The target is a head-tail adaptor protein.

Target sequence: MPLKRKRKAQTLADGVADFYRELEGRKTPFGAVVAPRGVDDMDFIARLHFSLESKRERDFDFADQRGFTLAQKIKCHLVPCIDSSCRAVIDGALYSVAYIDEDRPFMYLYLDGGAPLGEVGCDGADS

Starting binder sequence: SAAAIAELERNYTVLLSGMLISYAQDEFEDLPGPPTEEQIQEVFDQAMEEQEEPLYKDGRRAGLSEEEIEALYEKLQELQGEKFEEWLEQQ

Computed backbone of the complex, before any changes:
């Protein structure tokens, strides 16, 4: 299917996402689980090229019903090691994979978050 | 650098393995019998060709020469060919 091949090449050209999985949670001195501070607290899984997908009203409604904020919607090739336990880093911003819509040979990832990684670290820039 | 080449090889191994399985499932699950060698080769070639340009872009960003990237692509074709044949035998 030449159109299929052509569309795949064009639709996965908007960026690169780095996927990570959180290491077992760190705890405070009081035993509470601590969220990861950045990529140093996570294991790298894969780097995938993606295309940005339009966020439609029904996508925002879906996110609201599920209790997450739809920050980004991206299309990647479907690979088995990526699931909703993963984090994604795109252009220095950290996301959670809130939902995966598998549509072989692709997957559509609904990403929550988008906080810049630099804001999670300390201010070592003064040093 | 050898570290950059190893990282790209690992990443593209994960990606290409997933693509080949997905494409094979899409193309072969409705066949009346086993796929022909031509059908298998077509799926393999499609996945490899789709990832050629992305690999070159990623390789250049990692500071690899065009020759290093070409060698990596050829290595991936060889490795993925062997893995794909193994996967097909298990089906």
């Amino acid at each position: 299917m030449p159109l299929k091949r052509k569309r795949k090449a064009q639709t996965l050209a908007d960026g690169v996402a780095d996927f990570y999985r959180e290491l077992e949670g760190r705890k405070t001195p009081f035993g509470a689980v601590v969220a990861p501070r950045g990529v140093d607290d996570m294991d790298f899984i894969a780097r995938l090229h993606f295309s940005l997908e339009s966020k439609r009203e029904r996508d925002f409604d879906f996110a609201d019903q599920r209790g997450f904020t739809l920050a980004q919607k991206i299309k990647c090739h479907l690979v088995p090691c990526i699931d909703s336990s993963c984090r994604a880093v795109i252009d220095g911003a950290l996301y959670s994979v809130a939902y995966i819509d598998e549509d072989r040979p692709f997957m559509y990832l609904y990403l929550d978050g988008g906080a810049p990684l630099g804001e999670v670290g300390c201010d070592g820039a003064d040093s | 650098s050898a570290a950059a080449i190893a990282e790209l090889e690992r990443n593209y191994t994960v990606l290409l393995s997933g693509m080949l399985i997905s494409y094979a499932q899409d193309e072969f699950e409705d066949l009346p019998g086993p796929p022909t060698e031509e059908q298998i080769q077509e799926v393999f070639d499609q996945a490899m060709e789709e990832q050629e340009e992305p690999l070159y872009k990623d390789g250049r960003r990692a500071g690899l020469s065009e020759e290093e990237i070409e060698a990596l692509y050829e290595k991936l074709q060889e490795l993925q060919g062997e893995k794909f044949e193994e996967w097909l035998e298990q089906q």

All structures and outcomes here are computed predictions, and none has been tested at the bench.

As long as N11E and E50D were included, the binder was predicted to fall far short of the starting design. N11, on the binder's first helix, had hydrogen-bonded to the backbone of target R47, while E50, on the second, only grazed target H77. The new design could not be placed reliably on the target. Losing the asparagine's bond seemed the likelier cause, though the changes were not tested separately.

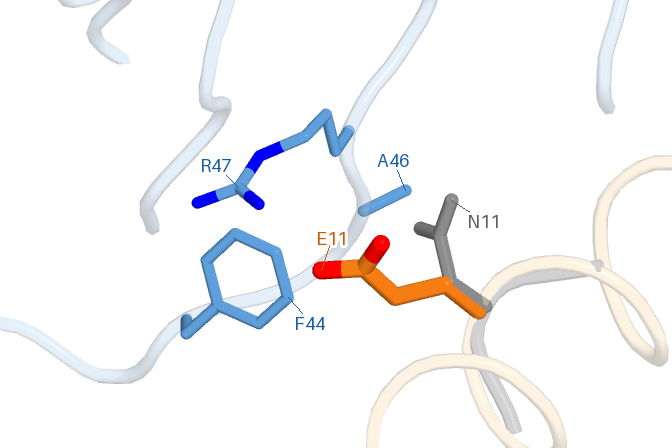
N11E laid onto the earlier pose near target F44, A46 and R47, with the old side chain gray, the new one orange and target residues blue. Only one of the repeated predictions is pictured each time, with dashes for its possible hydrogen bonds; only those that persist from model to model count as bonds in the text.

When L15I was engineered into the binder, the target was predicted to find it an essentially unchanged partner. Leucine, on the first helix, had rested against target H77, and isoleucine leaned on target L48 instead. One nonpolar contact apparently paid for the other, and the starting design remained the running best.

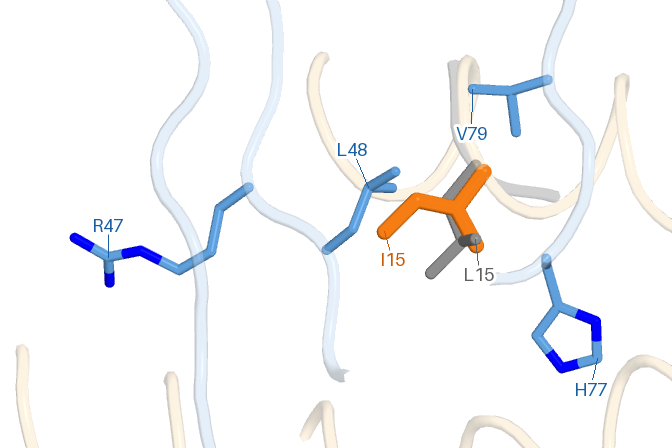
L15I among target R47, L48, H77 and V79.

Judged against the running best, V14M, L15E and D26S conferred greatly diminished predicted binding. On the first helix, V14 had brushed target V79 and C81, L15 had touched target H77, and D26 had formed a salt bridge with target R104. No trustworthy pose emerged afterward. A charge in place of the greasy leucine may have been costly, but any of the three could have contributed.

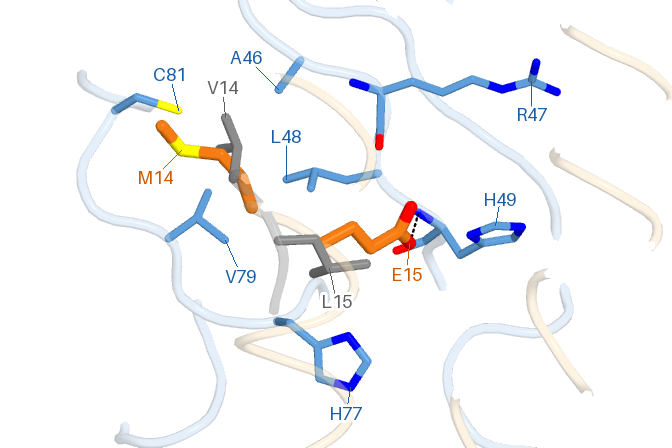
L15E and V14M near target L48, H49, H77, V79 and C81.

With R61E included, the binder was expected to outbind the running best, and the change was kept. Arginine, on the second helix, had only skimmed target V16, and glutamate made no lasting contact in this model. Elsewhere, binder V43 gained a contact with target L3. The charge reversal plausibly suited a target surface rich in basic residues, including R47.

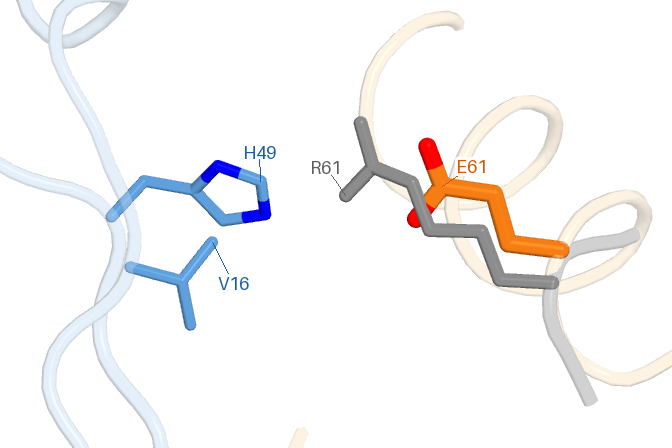
R61E beside target V16 and H49.

With S22D built in, the target was predicted to find the binder a far looser partner. The small serine on the first helix had nestled against target R104 and P105, but aspartate held neither. Binder R10 and E27 lost hydrogen bonds to the target backbone, and binder E29 lost its salt bridge with target R104. Even beside an arginine, fit seemed to matter more than an opposite charge.

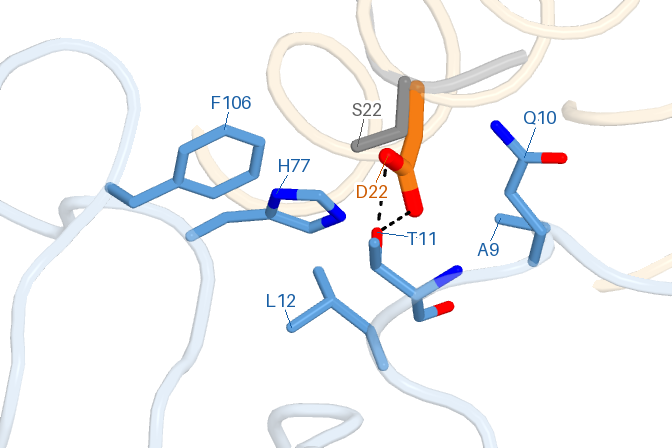
S22D, with the old binder laid onto the new pose, near target A9, Q10, T11, L12, H77 and F106.

Measured against the running best, D58L sharply reduced predicted binding. Aspartate, on the second helix, had hydrogen-bonded to target H49, and with leucine the binder found no dependable placement. Leucine is similarly shaped but its side chain cannot hydrogen-bond, so this lone change suggested that the polar contact was an important anchor.

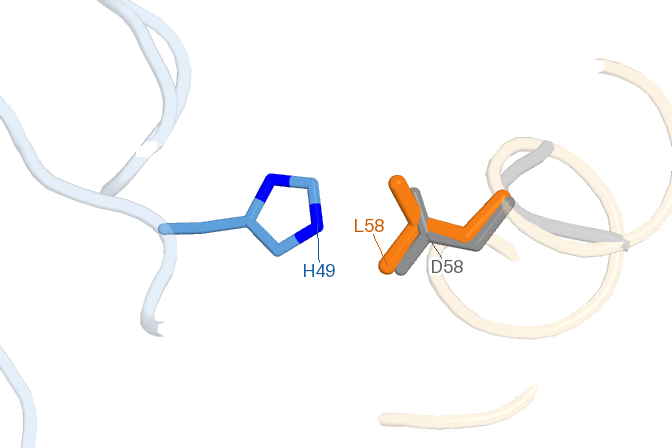
D58L laid onto the earlier pose beside target H49.

As long as it carried N11A, S22L and D26A, the binder was predicted to trail the running best badly. The original residues had supplied the bond to the backbone of target R47, a close fit against target R104 and P105, and salt bridges with target R7 and R104. Removing two polar groups while enlarging the serine left no credible pose, and the blame could not be divided.

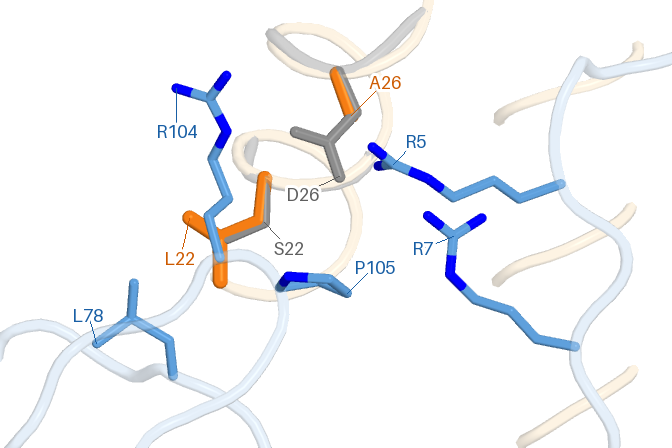
D26A and S22L laid onto the earlier pose near target R7, L78, R104 and P105.

Once N11Y and G18V were introduced, the target was expected to find the binder a much looser partner. Tyrosine replaced the compact amide that bonded to the backbone of target R47, and valine added bulk where glycine had lightly touched target L78, V79 and P80. The binder's position became uncertain, perhaps because its first helix could no longer lie close to the target.

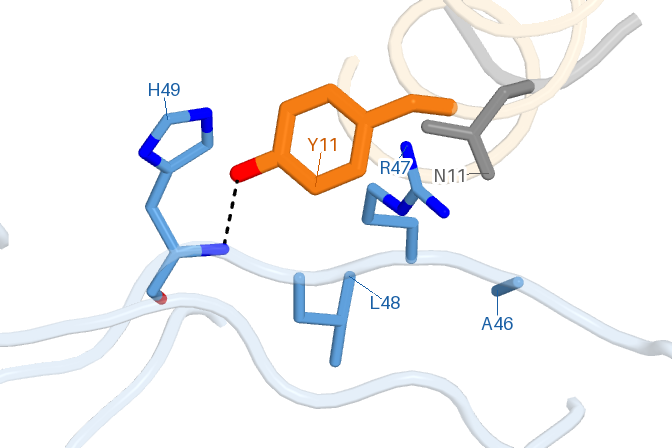
N11Y near target A46, R47, L48 and H49.

Compared with the running best, G59A and Q77K conferred diminished binding in the prediction. These positions, on the binder's second and third helices, had no consistent contact with the target before or after, so the contacts did not explain the decline.

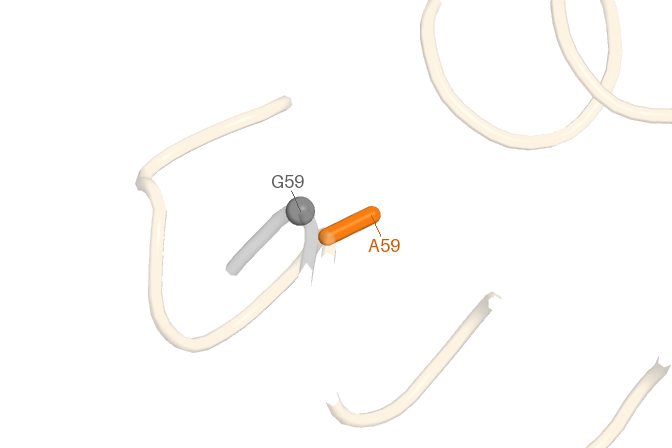
G59A, with no target residue close enough to be drawn.

With D26W, E27W and Q39F included, the binder was predicted to underperform the running best by a wide margin. All three rings found something to touch: W26 met target K6, R104 and P105, W27 met target L3 and K4, and F39 met target M1 and L3. However, D26's salt bridges and E27's bond to the backbone of target K4 disappeared, as did binder R10's bond to target I45. Aromatic bulk seemed a poor substitute for polar contacts with these basic loops.

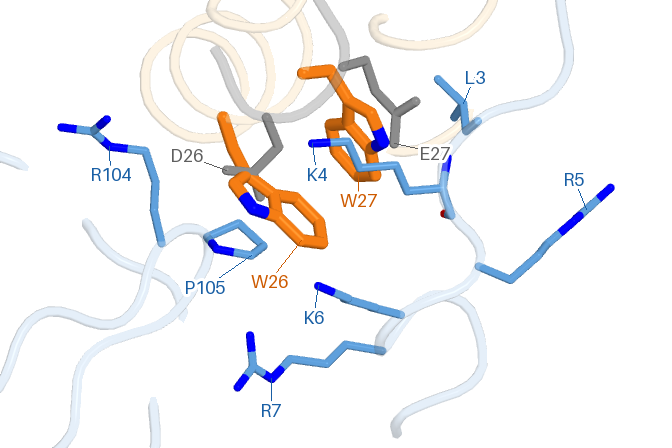
D26W and E27W near target L3, K4, K6, R7, R104 and P105.

When D26A, E49D and E53M were engineered in, the target was predicted to find the binder a looser partner. Alanine still touched target R104 but gave up the salt bridges to it and to target R7. On the second helix, D49 gained a salt bridge with target R5 and a backbone hydrogen bond with target K8, while M53 stayed disengaged. The gains apparently fell short of the losses, which included binder L15's contact with target H77.

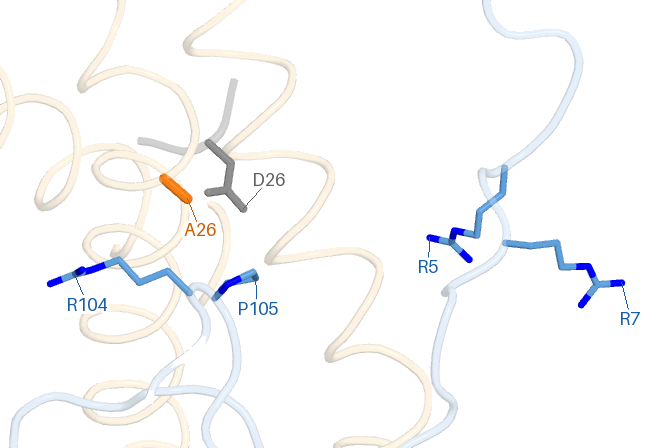
D26A beside target R5, R7, R104 and P105.

Judged against the running best, E27D, E38I and E50V brought much weaker modelled binding. Binder position 27 traded contacts with target L3 and K4 for a salt bridge with target R7. On the second helix, position 50 switched from target R7 to H77, and position 38 made no stable contact either way. Binder R10, L15 and S22 each lost a contact, suggesting that the combination unsettled the first helix.

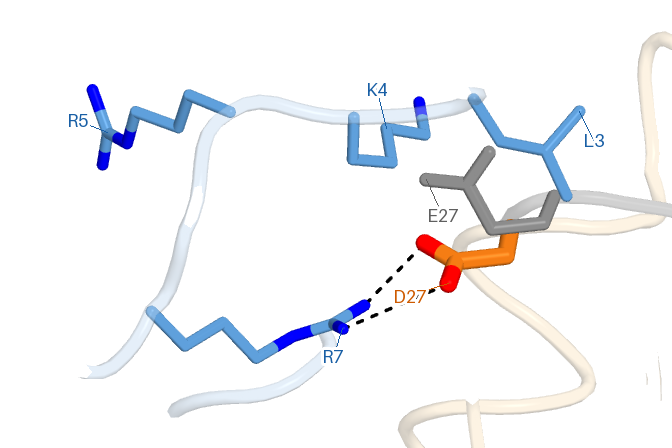
E27D near target L3, K4, R5 and R7.

As long as S22Q and A47V were present, the binder was expected to lag far behind the running best. Glutamine reached target L78 and R104 but left P105, while binder position 47 remained out of steady contact. Binder Q25 lost its contact with target R104, D26 its salt bridge there, and R10 its bond to target I45. The longer side chain at 22 may have displaced its neighbors.

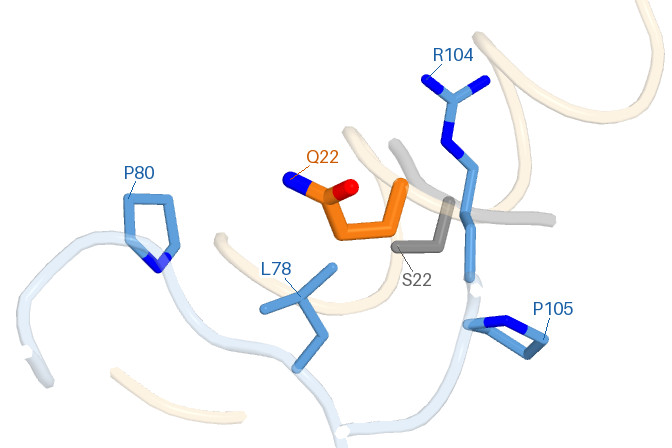
S22Q among target L78, P80, R104 and P105.

With L15I, I21R and E85L built in, the target was predicted to find the binder a tighter partner, and all three were carried forward. Isoleucine again moved its contact from target H77 to L48. Neither position 21, on the binder's first helix, nor 85, on its third, engaged the target steadily. Since L15I alone had been neutral earlier, the other changes or the combination probably mattered, in a way the contacts did not reveal.

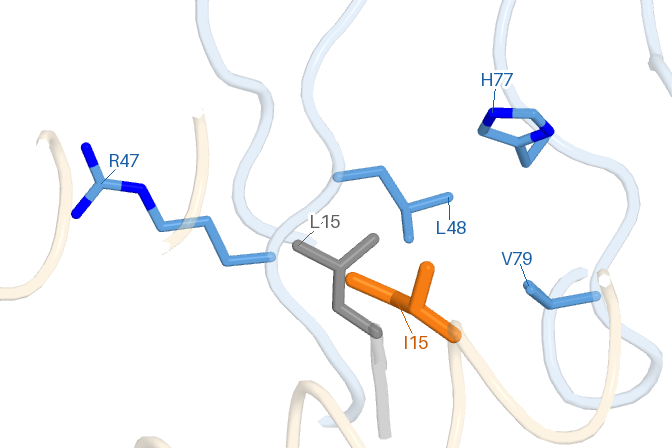
L15I with target R47, L48, H77 and V79.

Set against the running best, Q51A conferred far poorer predicted binding. Glutamine, on the second helix, had made only glancing contact with target H77, and alanine made none that persisted. So small a difference in contacts did not account for so large a drop.

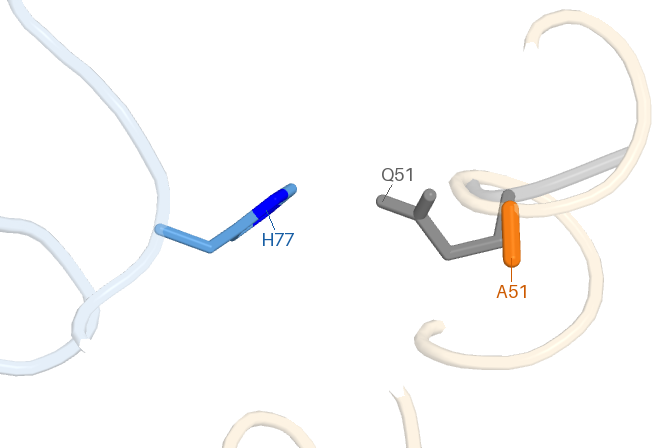
Q51A beside target H77.

With E27D and E89A included, the binder was predicted to outbind the running best, and both were kept. E27 had no stable target contact by this stage, whereas the shorter aspartate lay against target R5 and formed a salt bridge with target R7. Binder Q46 also gained a hydrogen bond to that R7. Position 89, on the third helix, stayed disengaged, making D27 the more plausible contributor, although it was never isolated and had fared badly alongside E38I and E50V.

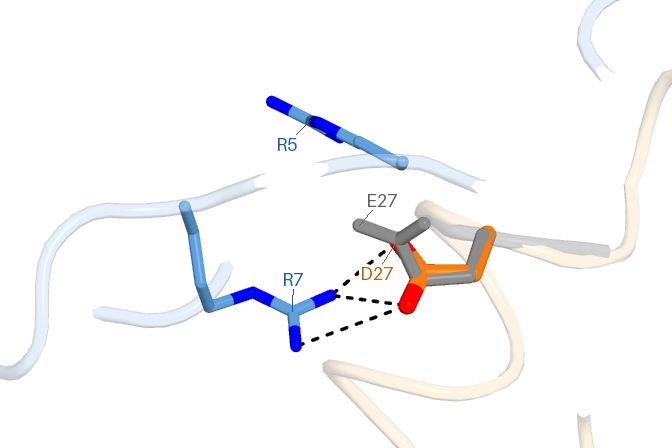
E27D, with the old binder laid onto the new pose, beside target R5 and R7.

Once I15E, D27Y and D58H were introduced, the target was expected to find the binder a far looser partner. E15 hydrogen-bonded to target H49, but Y27 lost the salt bridge with target R7, and H58 lost both a salt bridge with target R47 and the bond to H49. The binder shifted, and its R10 and N11 let go of the target backbone. The new bonds apparently could not replace those anchors.

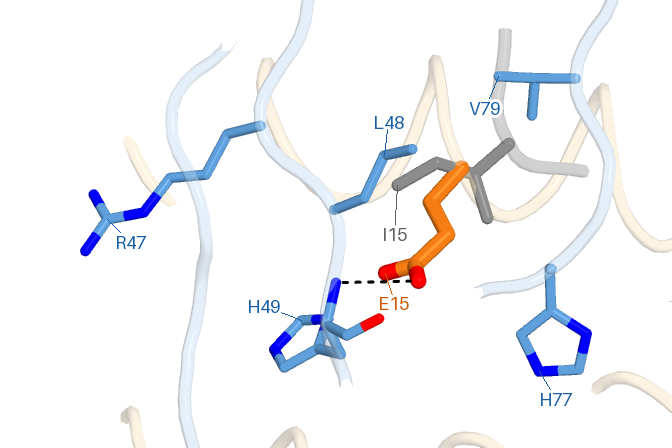
I15E among target R47, L48, H49, H77 and V79.

Judged against the running best, V14I and D26S conferred no real change in predicted binding, and neither was adopted. Isoleucine kept valine's contact with target V79 and added C81. Serine gave up the salt bridge with target R104, while binder Q25 gained a hydrogen bond to that arginine. Either the gains offset the loss, or this salt bridge was dispensable.

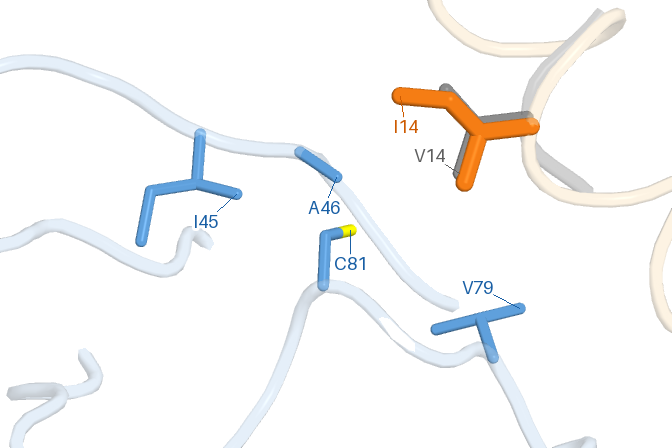
V14I near target I45, A46, V79 and C81.

The best design overall carried L15I, I21R, E27D, R61E, E85L and E89A. It was predicted to bind far better than the starting design, with a confidently modelled interface.

Final binder sequence: SAAAIAELERNYTVILSGMLRSYAQDDFEDLPGPPTEEQIQEVFDQAMEEQEEPLYKDGREAGLSEEEIEALYEKLQELQGEKFLEWLAQQ

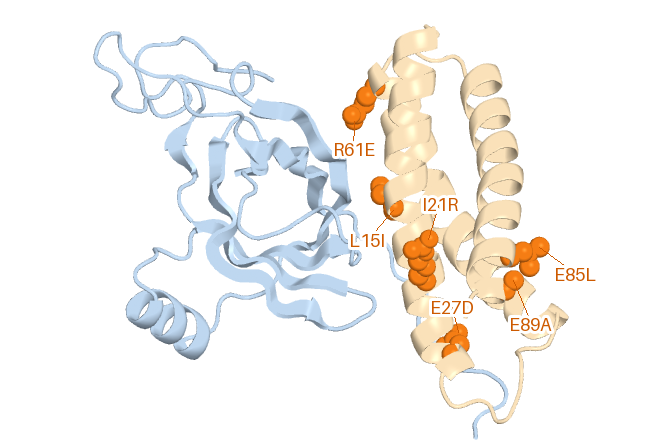
The whole final complex, with the target pale blue, the binder pale orange and the side chains that differ from the start as orange spheres.

For this target, the predictions favor a first helix that grips the backbone of a target strand, with binder R10 bonding to target I45 and binder N11 to target R47. Next come medium-sized nonpolar side chains: valine or isoleucine at binder position 14 against target V79, leucine or isoleucine at 15 against target H77 or L48, and methionine at 19 against target H77. Binder position 22 did best as a small serine beside target R104 and P105.

Around that center, the predictions favor acidic side chains facing the target's basic ones. Binder D26 and E29 paired with target R104, binder D27 with target R7, and binder E42 with target K4, though D26 could give way to serine when V14I came with it. On the second helix, binder D58 and E61 both ended up paired with target R47, and D58 also hydrogen-bonded to target H49.

The clearest changes to avoid, each predicted to be very costly alone, are aspartate at binder position 22, leucine at 58 and alanine at 51. Designs that replaced N11, put glutamate at 15, enlarged 22 or set aromatic rings at 26 or 27 also fared poorly, though always with other changes. Fresh contacts generally did not rescue a design that had lost its hydrogen bonds to the target's strand.